Substitutions in an antibody Fv against a stress-response A/B barrel protein

The target, a stress-response A/B barrel domain-containing protein from Eubacteriales: MVRHIVSWNFKPELTEQQRKELAAQVVEQLNALQGQIPGLVHIQAHCPPMDSSNCDLVLYSEVSCPEDLPAYQNHPAHQAVLPLIKENFCDRRCCDF

The starting Fv: VH: QVQLQQSGTELMRPGASVKISCKAFGYNFTKSVTNWMKQRPGQGLDWIGYIVAVNGIATNNRKFKGKATLTVDRSSSTAYMELSSLTSEDSAVYYCARLNDKDFSLDYWGQGTLVTVSA VL: DIVLTQSPTYLAVSLGQRATISCRASESVSDEYYSYLHWYQQKPGQPPKLLIYRASKLESGIPARFSGSGSRTDFTLTINPVETDDVATYYCQQSHGYLFTFGSGTKLEIK

In silico complex, binder last:
């Protein structure tokens, strides 16, 4: 089991209304990957996470084995979500364990 | 049996639009990714794009943005491609193909749809 | 975009001999575990047919005289021995990049 955790912040130029709309959209698109990609056991996004957090978006995912991680990241279903994130978020941090 | 069945030959005039269908059989269409390809007579294969059926999000080759629009109807297990503002350069055979979601090959192809654009 | 360069464009091979087709990618089409490079055969009037997936794996129902090798940027399709049924155009295709691409094709003929 590999746990893949990624966090981001909103780009600073986004308005509060833009952030609210993006939060709903990005969480919906990421969570919809559940059950769609071989080897992806669990996926859950939060935007925002709990108030104790210092990031704006977190993605928690679990893949069955190490080779499933790049397969998940390269899968067209996952790739289709990335433009929304890359256009509106920054400060990507990643932790795998 | 896995199969993709495409709509029939289209004879079109310049400036028109055409919508090609690709009906899926024998697999879970909602969890699938459908690819589209163009092949002009005597020429190679051009990848147009793919569409993720679960959320309807398409990824298109830049060459075909504004030309090809990809959609799905999950209830009928059918992928569609619409070609707009047709010119003679759009005359080709168009294929749909299923992405194998484990190895990312295009393992099953439709029979092809011939589109002919003539003045 | 990842450009796939096939060579040769045309290949004439005697029956029973070995045919070798090259595909070179402009950047790696592999991760740590797999190469996302696939080979297809296309005969006139037919859709392409998958032969080899992930560089070297033989698709079900394809004769063992087809084989694939290579990794990262350099890939080879081998047909040995060549039979009359193998007259076709062969394409490599990558599905590693954000945008998929095909090679330009290699037409195999019997001389």
């Amino acid at each position: 089991m590999v746990r893949h955790i990624v966090s981001w912040n909103f780009k600073p130029e986004l308005t509060e209304q833009q952030r609210k709309e993006l939060a709903a959209q990005v969480v919906e698109q990421l969570n919809a990957l559940q059950g769609q990609i071989p080897g992806l056991v669990h996926i859950q996004a939060h935007c925002p996470p709990m108030d104790s957090s210092n990031c704006d978006l977190v993605l928690y995912s679990e893949v069955s084995c190490p080779e499933d991680l790049p397969a998940y990241q390269n899968h067209p279903a996952h790739q289709a979500v990335l433009p929304l994130i890359k256009e509106n978020f920054c400060d990507r941090r990643c932790c795998d364990f | 049996q896995v199969q993709l069945q495409q709509s029939g030959t289209e004879l079109m005039r310049p400036g028109a639009s055409v919508k090609i269908s690709c009906k899926a059989f024998g697999y879970n269409f909602t969890k699938s990714v459908t690819n589209w390809m163009k092949q002009r007579p005597g020429q190679g294969l051009d990848w147009i794009g793919y569409i993720v059926a679960v959320n309807g999000i398409a990824t298109n080759n830049r060459k075909f943005k504004g030309k090809a629009t990809l959609t799905v109807d999950r209830s009928s297990s059918t992928a569609y491609m619409e070609l707009s503002s047709l010119t003679s350069e759009d005359s080709a055979v168009y294929y749909c193909a299923r992405l194998n979601d484990k190895d990312f090959s295009l393992d099953y192809w439709g029979q092809g749809t011939l589109v002919t654009v003539s003045a | 975009d990842i450009v796939l360069t096939q060579s040769p464009t045309y290949l004439a091979v005697s029956l029973g001999q070995r045919a070798t087709i090259s595909c070179r990618a402009s950047e790696s089409v592999s991760d740590e575990y797999y190469s996302y490079l696939h080979w297809y055969q296309q005969k006139p009037g037919q859709p392409p047919k998958l032969l080899i997936y992930r560089a070297s794996k033989l698709e079900s129902g394809i004769p063992a005289r087809f084989s694939g090798s290579g990794s990262r940027t350099d890939f080879t399709l081998t047909i040995n021995p060549v039979e009359t049924d193998d007259v076709a155009t062969y394409y490599c295709q990558q599905s590693h990049g954000y945008l998929f691409t095909f090679g330009s094709g290699t037409k195999l003929e019997i001389k």

Heavy and light chain residues carry the prefixes H: and L:, target residues have no prefix, and numbering is sequential along each chain. Every structure and binding outcome here comes from computation, not experiment.

The site combines helical surface with loop residues G35, Q36, P38 and H75. Initially, the heavy chain covers these loop residues along with Q29, N74, P76, A77 and A80, while CDR-L1 lies against P66, E67 and P70. Each variant is compared with the parent sequence, meaning the best design so far.

1. L:H96Y with L:Y98R probably gives a better binder. Both lie in CDR-L3. L:Y96 only grazes N74, as the histidine did, but L:R98 packs against Q79 and P83, which the tyrosine hardly reached. A long, flexible arginine may fit this helical surface more easily than a rigid ring, although the pairing leaves the credit uncertain. Both substitutions enter the parent sequence.

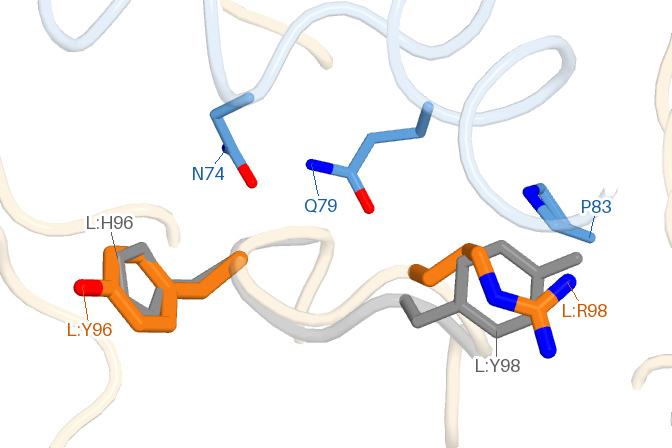
L:Y98R and L:H96Y near N74, Q79 and P83, with old side chains gray, new ones orange and target residues blue. Dashes in these pictures mark polar contacts in a single prediction; a bond that most other predictions lack is treated as absent in the text.

2. For H:F104N, the predicted change in binding is an increase. The CDR-H3 phenylalanine packs against N74, H75 and P76, whereas asparagine makes a hydrogen bond to the backbone of N74. A smaller side chain that can satisfy a polar backbone group plausibly suits this spot better than a bulky ring. H:N104 is carried forward.

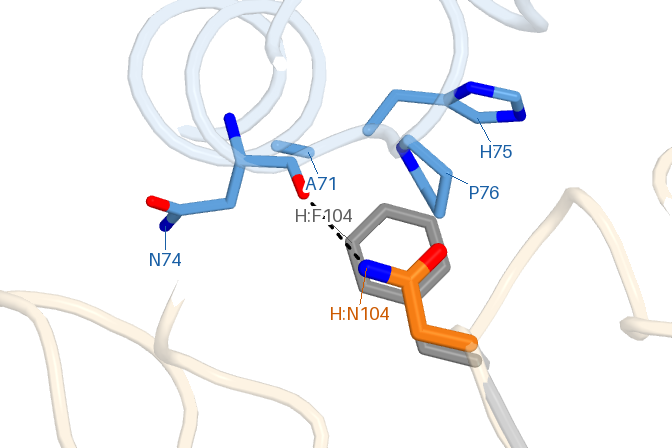
H:F104N beside A71, N74, H75 and P76.

3. H:Y50M with L:D31Q presumably makes the binder inferior to the parent sequence. Position H:50 in CDR-H2 still packs on P76, position L:31 in CDR-L1 still packs on P70, and L:Y36 gains contact with N74. The contacts therefore do not explain the decline. Aromatic faces stack well on proline, so losing the tyrosine ring is one possible cost. Neither substitution is kept.

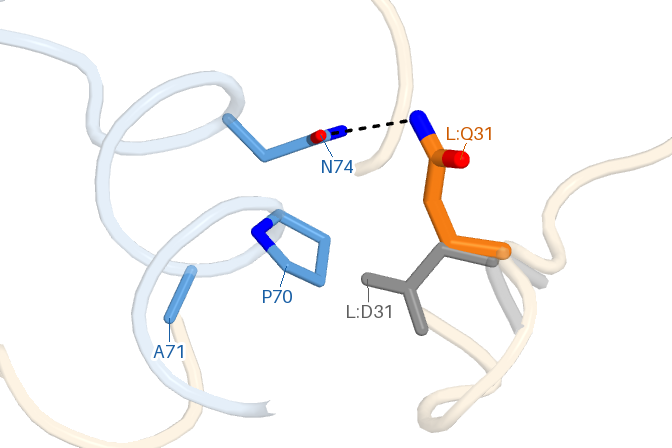
L:D31Q near P70, A71 and N74.

4. Following H:I57L and L:R98Q, modelled binding is essentially unaltered. In CDR-H2, leucine covers Q29 and A80 just as isoleucine does. L:Q98 trades arginine's packing on Q79 and P83 for a backbone hydrogen bond to Q79. Nearby, L:Y36 packs on N74 and the L:G97 backbone hydrogen-bonds to it. These gains may offset the lost packing, and the parent sequence stands.

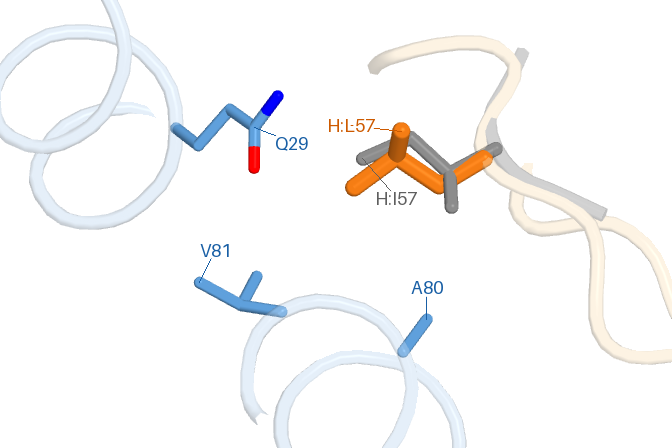
H:I57L beside Q29, A80 and V81.

5. H:L99H with H:D101H is probably a far worse binder. In the parent's CDR-H3, H:L99 packs on P76, while H:D101 packs on P38 and H75 and hydrogen-bonds to H75. The variant cannot be placed reliably on the target, so its contacts are unknown. Two imidazole rings may crowd the area or spoil both interactions. The pair is discarded.

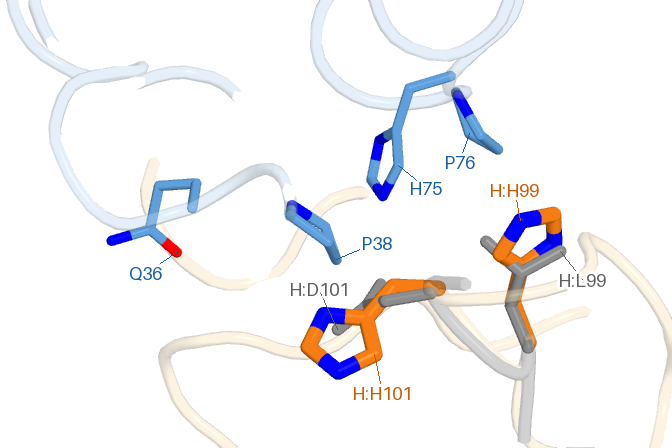
H:D101H and H:L99H with Q36, P38, H75 and P76.

6. For L:S95D, the computed binding shows no real change. This CDR-L3 serine scarcely meets N74, whereas aspartate hydrogen-bonds to it through both backbone and side chain. The L:Y36 and L:G97 contacts with N74 also reappear. Extra hydrogen bonds need not help, perhaps because stripping water from a carboxylate costs as much as they return. Serine stays.

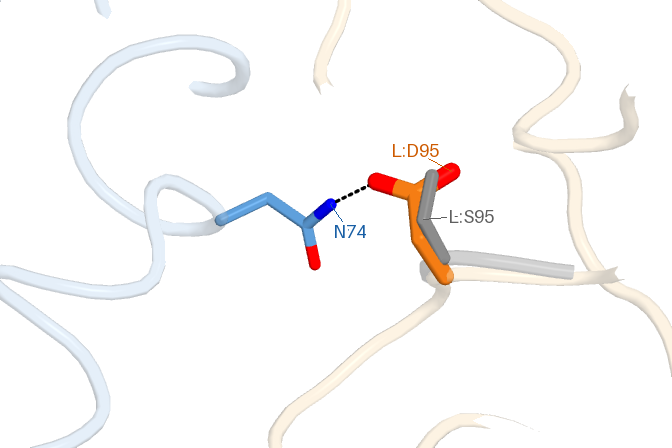
L:S95D next to N74.

7. L:Y33I with L:R98L is expected to bind less well than the parent sequence. In CDR-L1, L:Y33 spans P66, E67 and P70, but the shorter isoleucine misses P66. L:L98 retains packing on Q79 and P83 and adds a backbone hydrogen bond to Q79, while L:Y36 and L:G97 again engage N74. The lost reach at L:33 is the more visible suspect, though it is not isolated. Both are dropped.

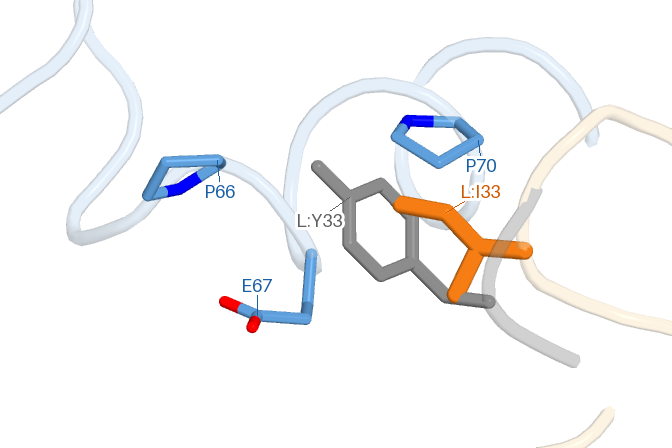
L:Y33I against P66, E67 and P70.

8. Following H:K31T and H:Y50I, predicted binding is reduced. Threonine in CDR-H1 packs on Q36 as the parent's lysine does, and H:I50 still touches P76. However, H:V33 loses its own contact with P76. This second decline involving H:Y50 suggests that its ring helps organize the pocket around the proline, although both tests include another substitution. The parent sequence is retained.

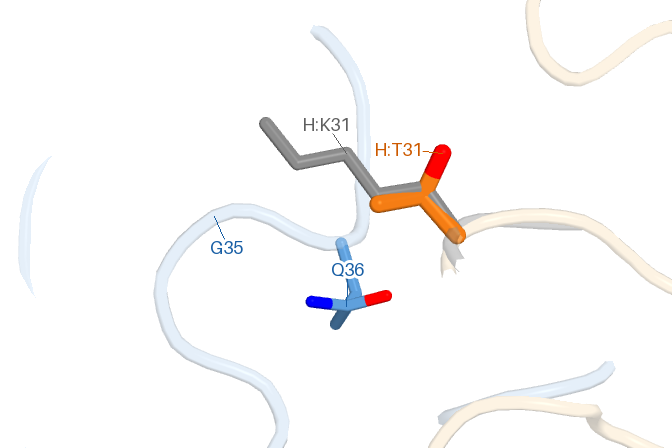
H:K31T near G35 and Q36.

9. L:Y34M is probably a neutral change. The CDR-L1 tyrosine packs on E67, while methionine finds no lasting partner on the target, and L:Y36 picks up N74. The E67 contact seems to contribute little, or else the gain at N74 compensates for it. The substitution is not adopted.

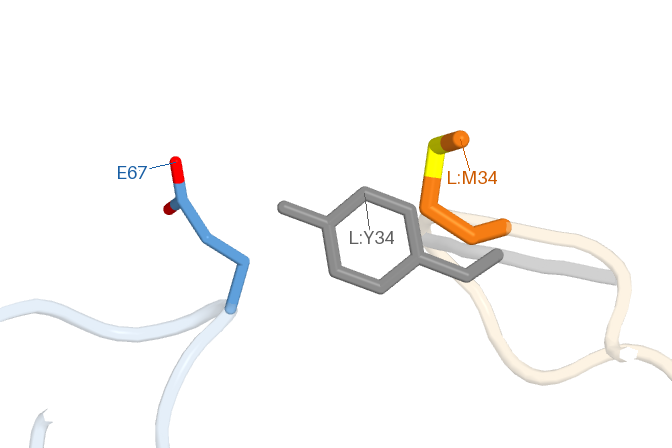
L:Y34M near E67.

10. For L:Y33F with L:Y36F, the predicted change in binding is a decrease. Each removes only a hydroxyl from CDR-L1. L:F33 still spans P66, E67 and P70. L:Y36 brushes P70, A71 and N74, whereas phenylalanine brushes only N74. Such small differences do not clearly explain the result, but one or both hydroxyls may suit this partly polar surface. Both tyrosines remain.

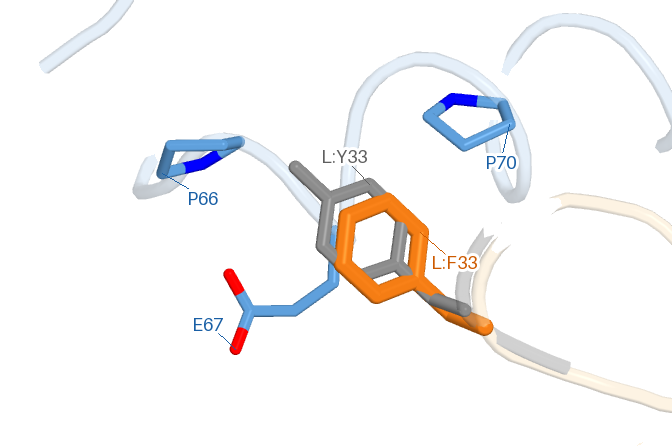
L:Y33F against P66, E67 and P70.

11. H:D101N with L:Y96L presumably makes the binder superior to the parent sequence. H:N101 keeps the P38 packing and the hydrogen bond to H75, though it no longer packs on H75. L:L96 only skims N74, where the parent's tyrosine packs, and L:R98 gains a backbone hydrogen bond to Q79. A neutral amide may be cheaper to bury than aspartate, or leucine may let CDR-L3 settle differently. Their effects cannot be separated, and both are carried forward.

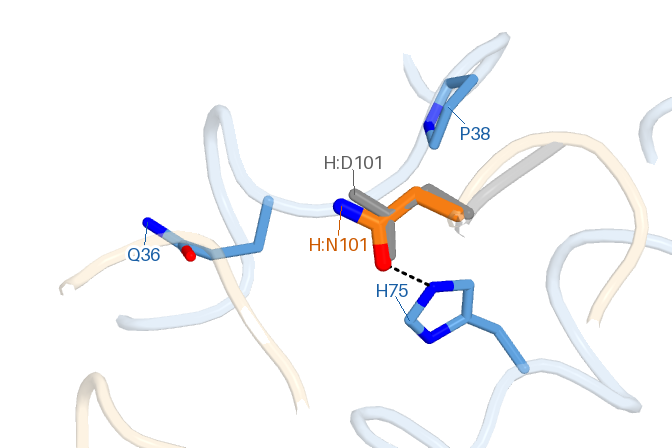
H:D101N with Q36, P38 and H75.

12. Following L:Y33F and L:G97Y, modelled binding is greatly reduced. L:F33 holds E67 and P70 but loses P66. L:G97 lies lightly against N74 and Q79, whereas its tyrosine replacement makes no stable contact, and L:R98 loses its backbone bond to Q79. Glycine permits conformations that other residues resist, so tyrosine may distort CDR-L3. L:Y33F could share the blame, having appeared in an earlier decline. Neither is kept.

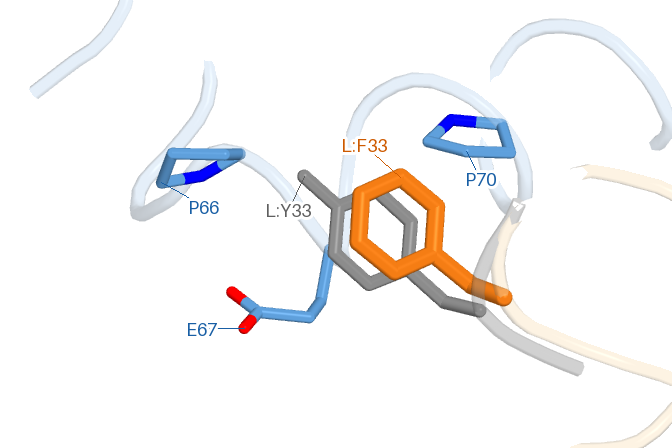
L:Y33F with P66, E67 and P70.

13. H:I57L with H:K102Y probably leaves binding about the same. H:L57 adds V81 to the contacts with Q29 and A80, and H:Y102 in CDR-H3 packs on P38 as lysine does. Either a lysine's hydrocarbon stem or an aromatic ring can rest on proline, which may explain the tolerance. The parent sequence is unchanged.

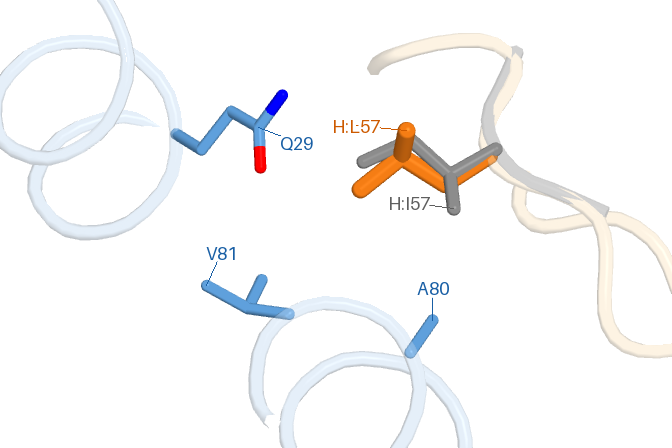
H:I57L near Q29, A80 and V81.

14. For H:V33R with H:L99M, the computed change in binding is a large decrease. The parent's H:V33 in CDR-H1 and H:L99 both pack on P76, and the variant yields no trustworthy bound structure. A long, charged arginine seems ill suited to this nonpolar pocket. Yet H:L99 is replaced in both variants that lack a reliable pose, so methionine may also be responsible. Both are discarded.

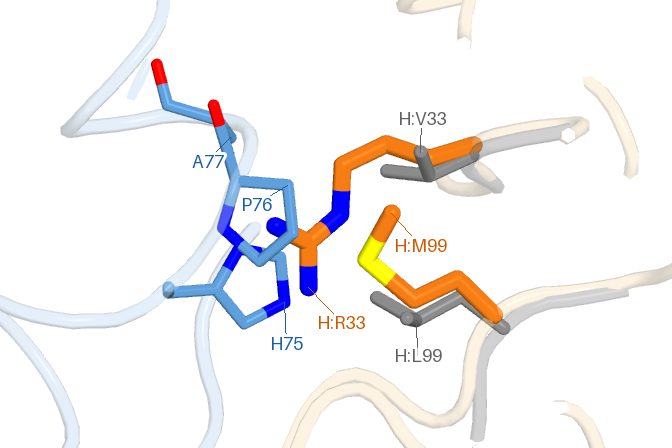
H:V33R and H:L99M, laid onto the earlier design's pose, with H75, P76 and A77.

15. H:V33I presumably leaves the binder on par with the parent sequence. The extra carbon extends packing from P76 to A77. H:Y50 gains a hydrogen bond to the P76 backbone, and the H:N101 backbone gains one to H75. Meanwhile, H:N104 gives up its bond to the N74 backbone and packs on P76. The pocket appears to accept a slightly larger hydrophobic residue by rearranging, with no net benefit. Valine stays.

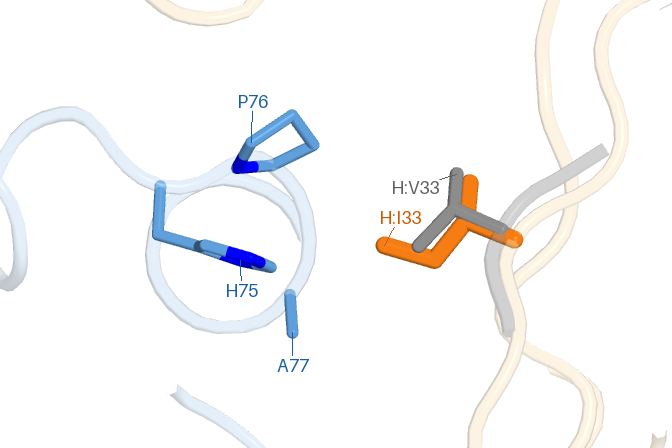
H:V33I beside H75, P76 and A77.

16. Following H:V54F and H:N104L, predicted binding is largely unaltered. In CDR-H2, valine touches only Q36, while phenylalanine also reaches A32, L33 and A77. H:L104 replaces the hydrogen bond to the N74 backbone with packing on N74, H75 and P76, much like the original phenylalanine. H:K31 exchanges Q36 packing for a bond to the G35 backbone. A gain at H:54 could mask a loss at H:104, but neither is isolated, and neither is adopted.

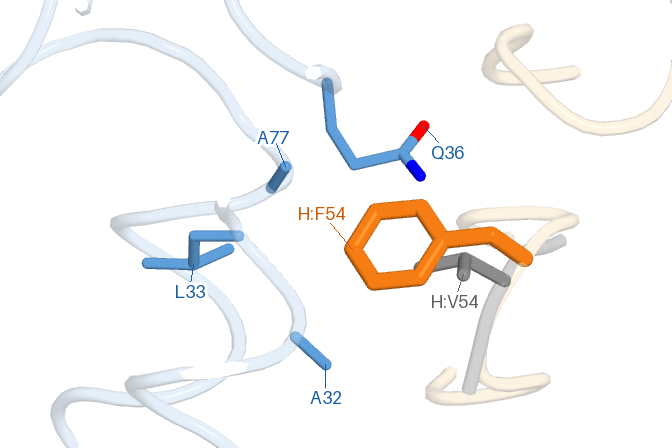
H:V54F with A32, L33, Q36 and A77.

The best design overall is variant 11, which differs from the start by H:D101N, H:F104N, L:H96L and L:Y98R. It has a confidently modelled interface and is predicted to bind far better than the starting Fv.

Its sequence: VH: QVQLQQSGTELMRPGASVKISCKAFGYNFTKSVTNWMKQRPGQGLDWIGYIVAVNGIATNNRKFKGKATLTVDRSSSTAYMELSSLTSEDSAVYYCARLNNKDNSLDYWGQGTLVTVSA VL: DIVLTQSPTYLAVSLGQRATISCRASESVSDEYYSYLHWYQQKPGQPPKLLIYRASKLESGIPARFSGSGSRTDFTLTINPVETDDVATYYCQQSLGRLFTFGSGTKLEIK

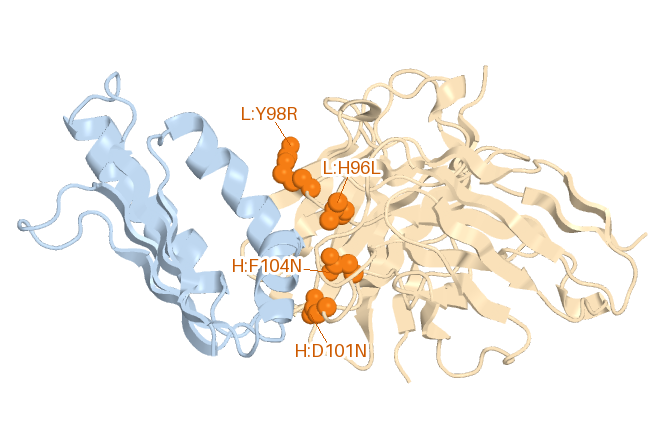
The whole final complex, with the target pale blue, the binder pale orange and side chains that differ from the start as orange spheres.

The predictions favor a mostly nonpolar pocket around P76, formed by H:V33, H:Y50, H:L99 and L:F100, with a small branched residue at H:33, tyrosine at H:50 and leucine at H:99. Beside it, they favor neutral amides: H:N104 bonding to the N74 backbone and H:N101 bonding to H75. Of the adopted substitutions, only H:F104N shows its benefit in isolation.

On the light chain, the preferred arrangement has L:Y33 across P66, E67 and P70, L:D31 on P70 and bonding to N74, and the long side chain of L:R98 over Q79 and P83, preceded by leucine and glycine. Positions L:34, L:95, H:57 and H:102 appear more forgiving.

The models argue against crowding the P76 pocket with large polar or charged groups, replacing H:Y50 or L:Y33, and putting bulk at L:G97, although all these warnings rest on paired substitutions. Additional contacts alone are a poor guide, since several variants gain them without any predicted improvement.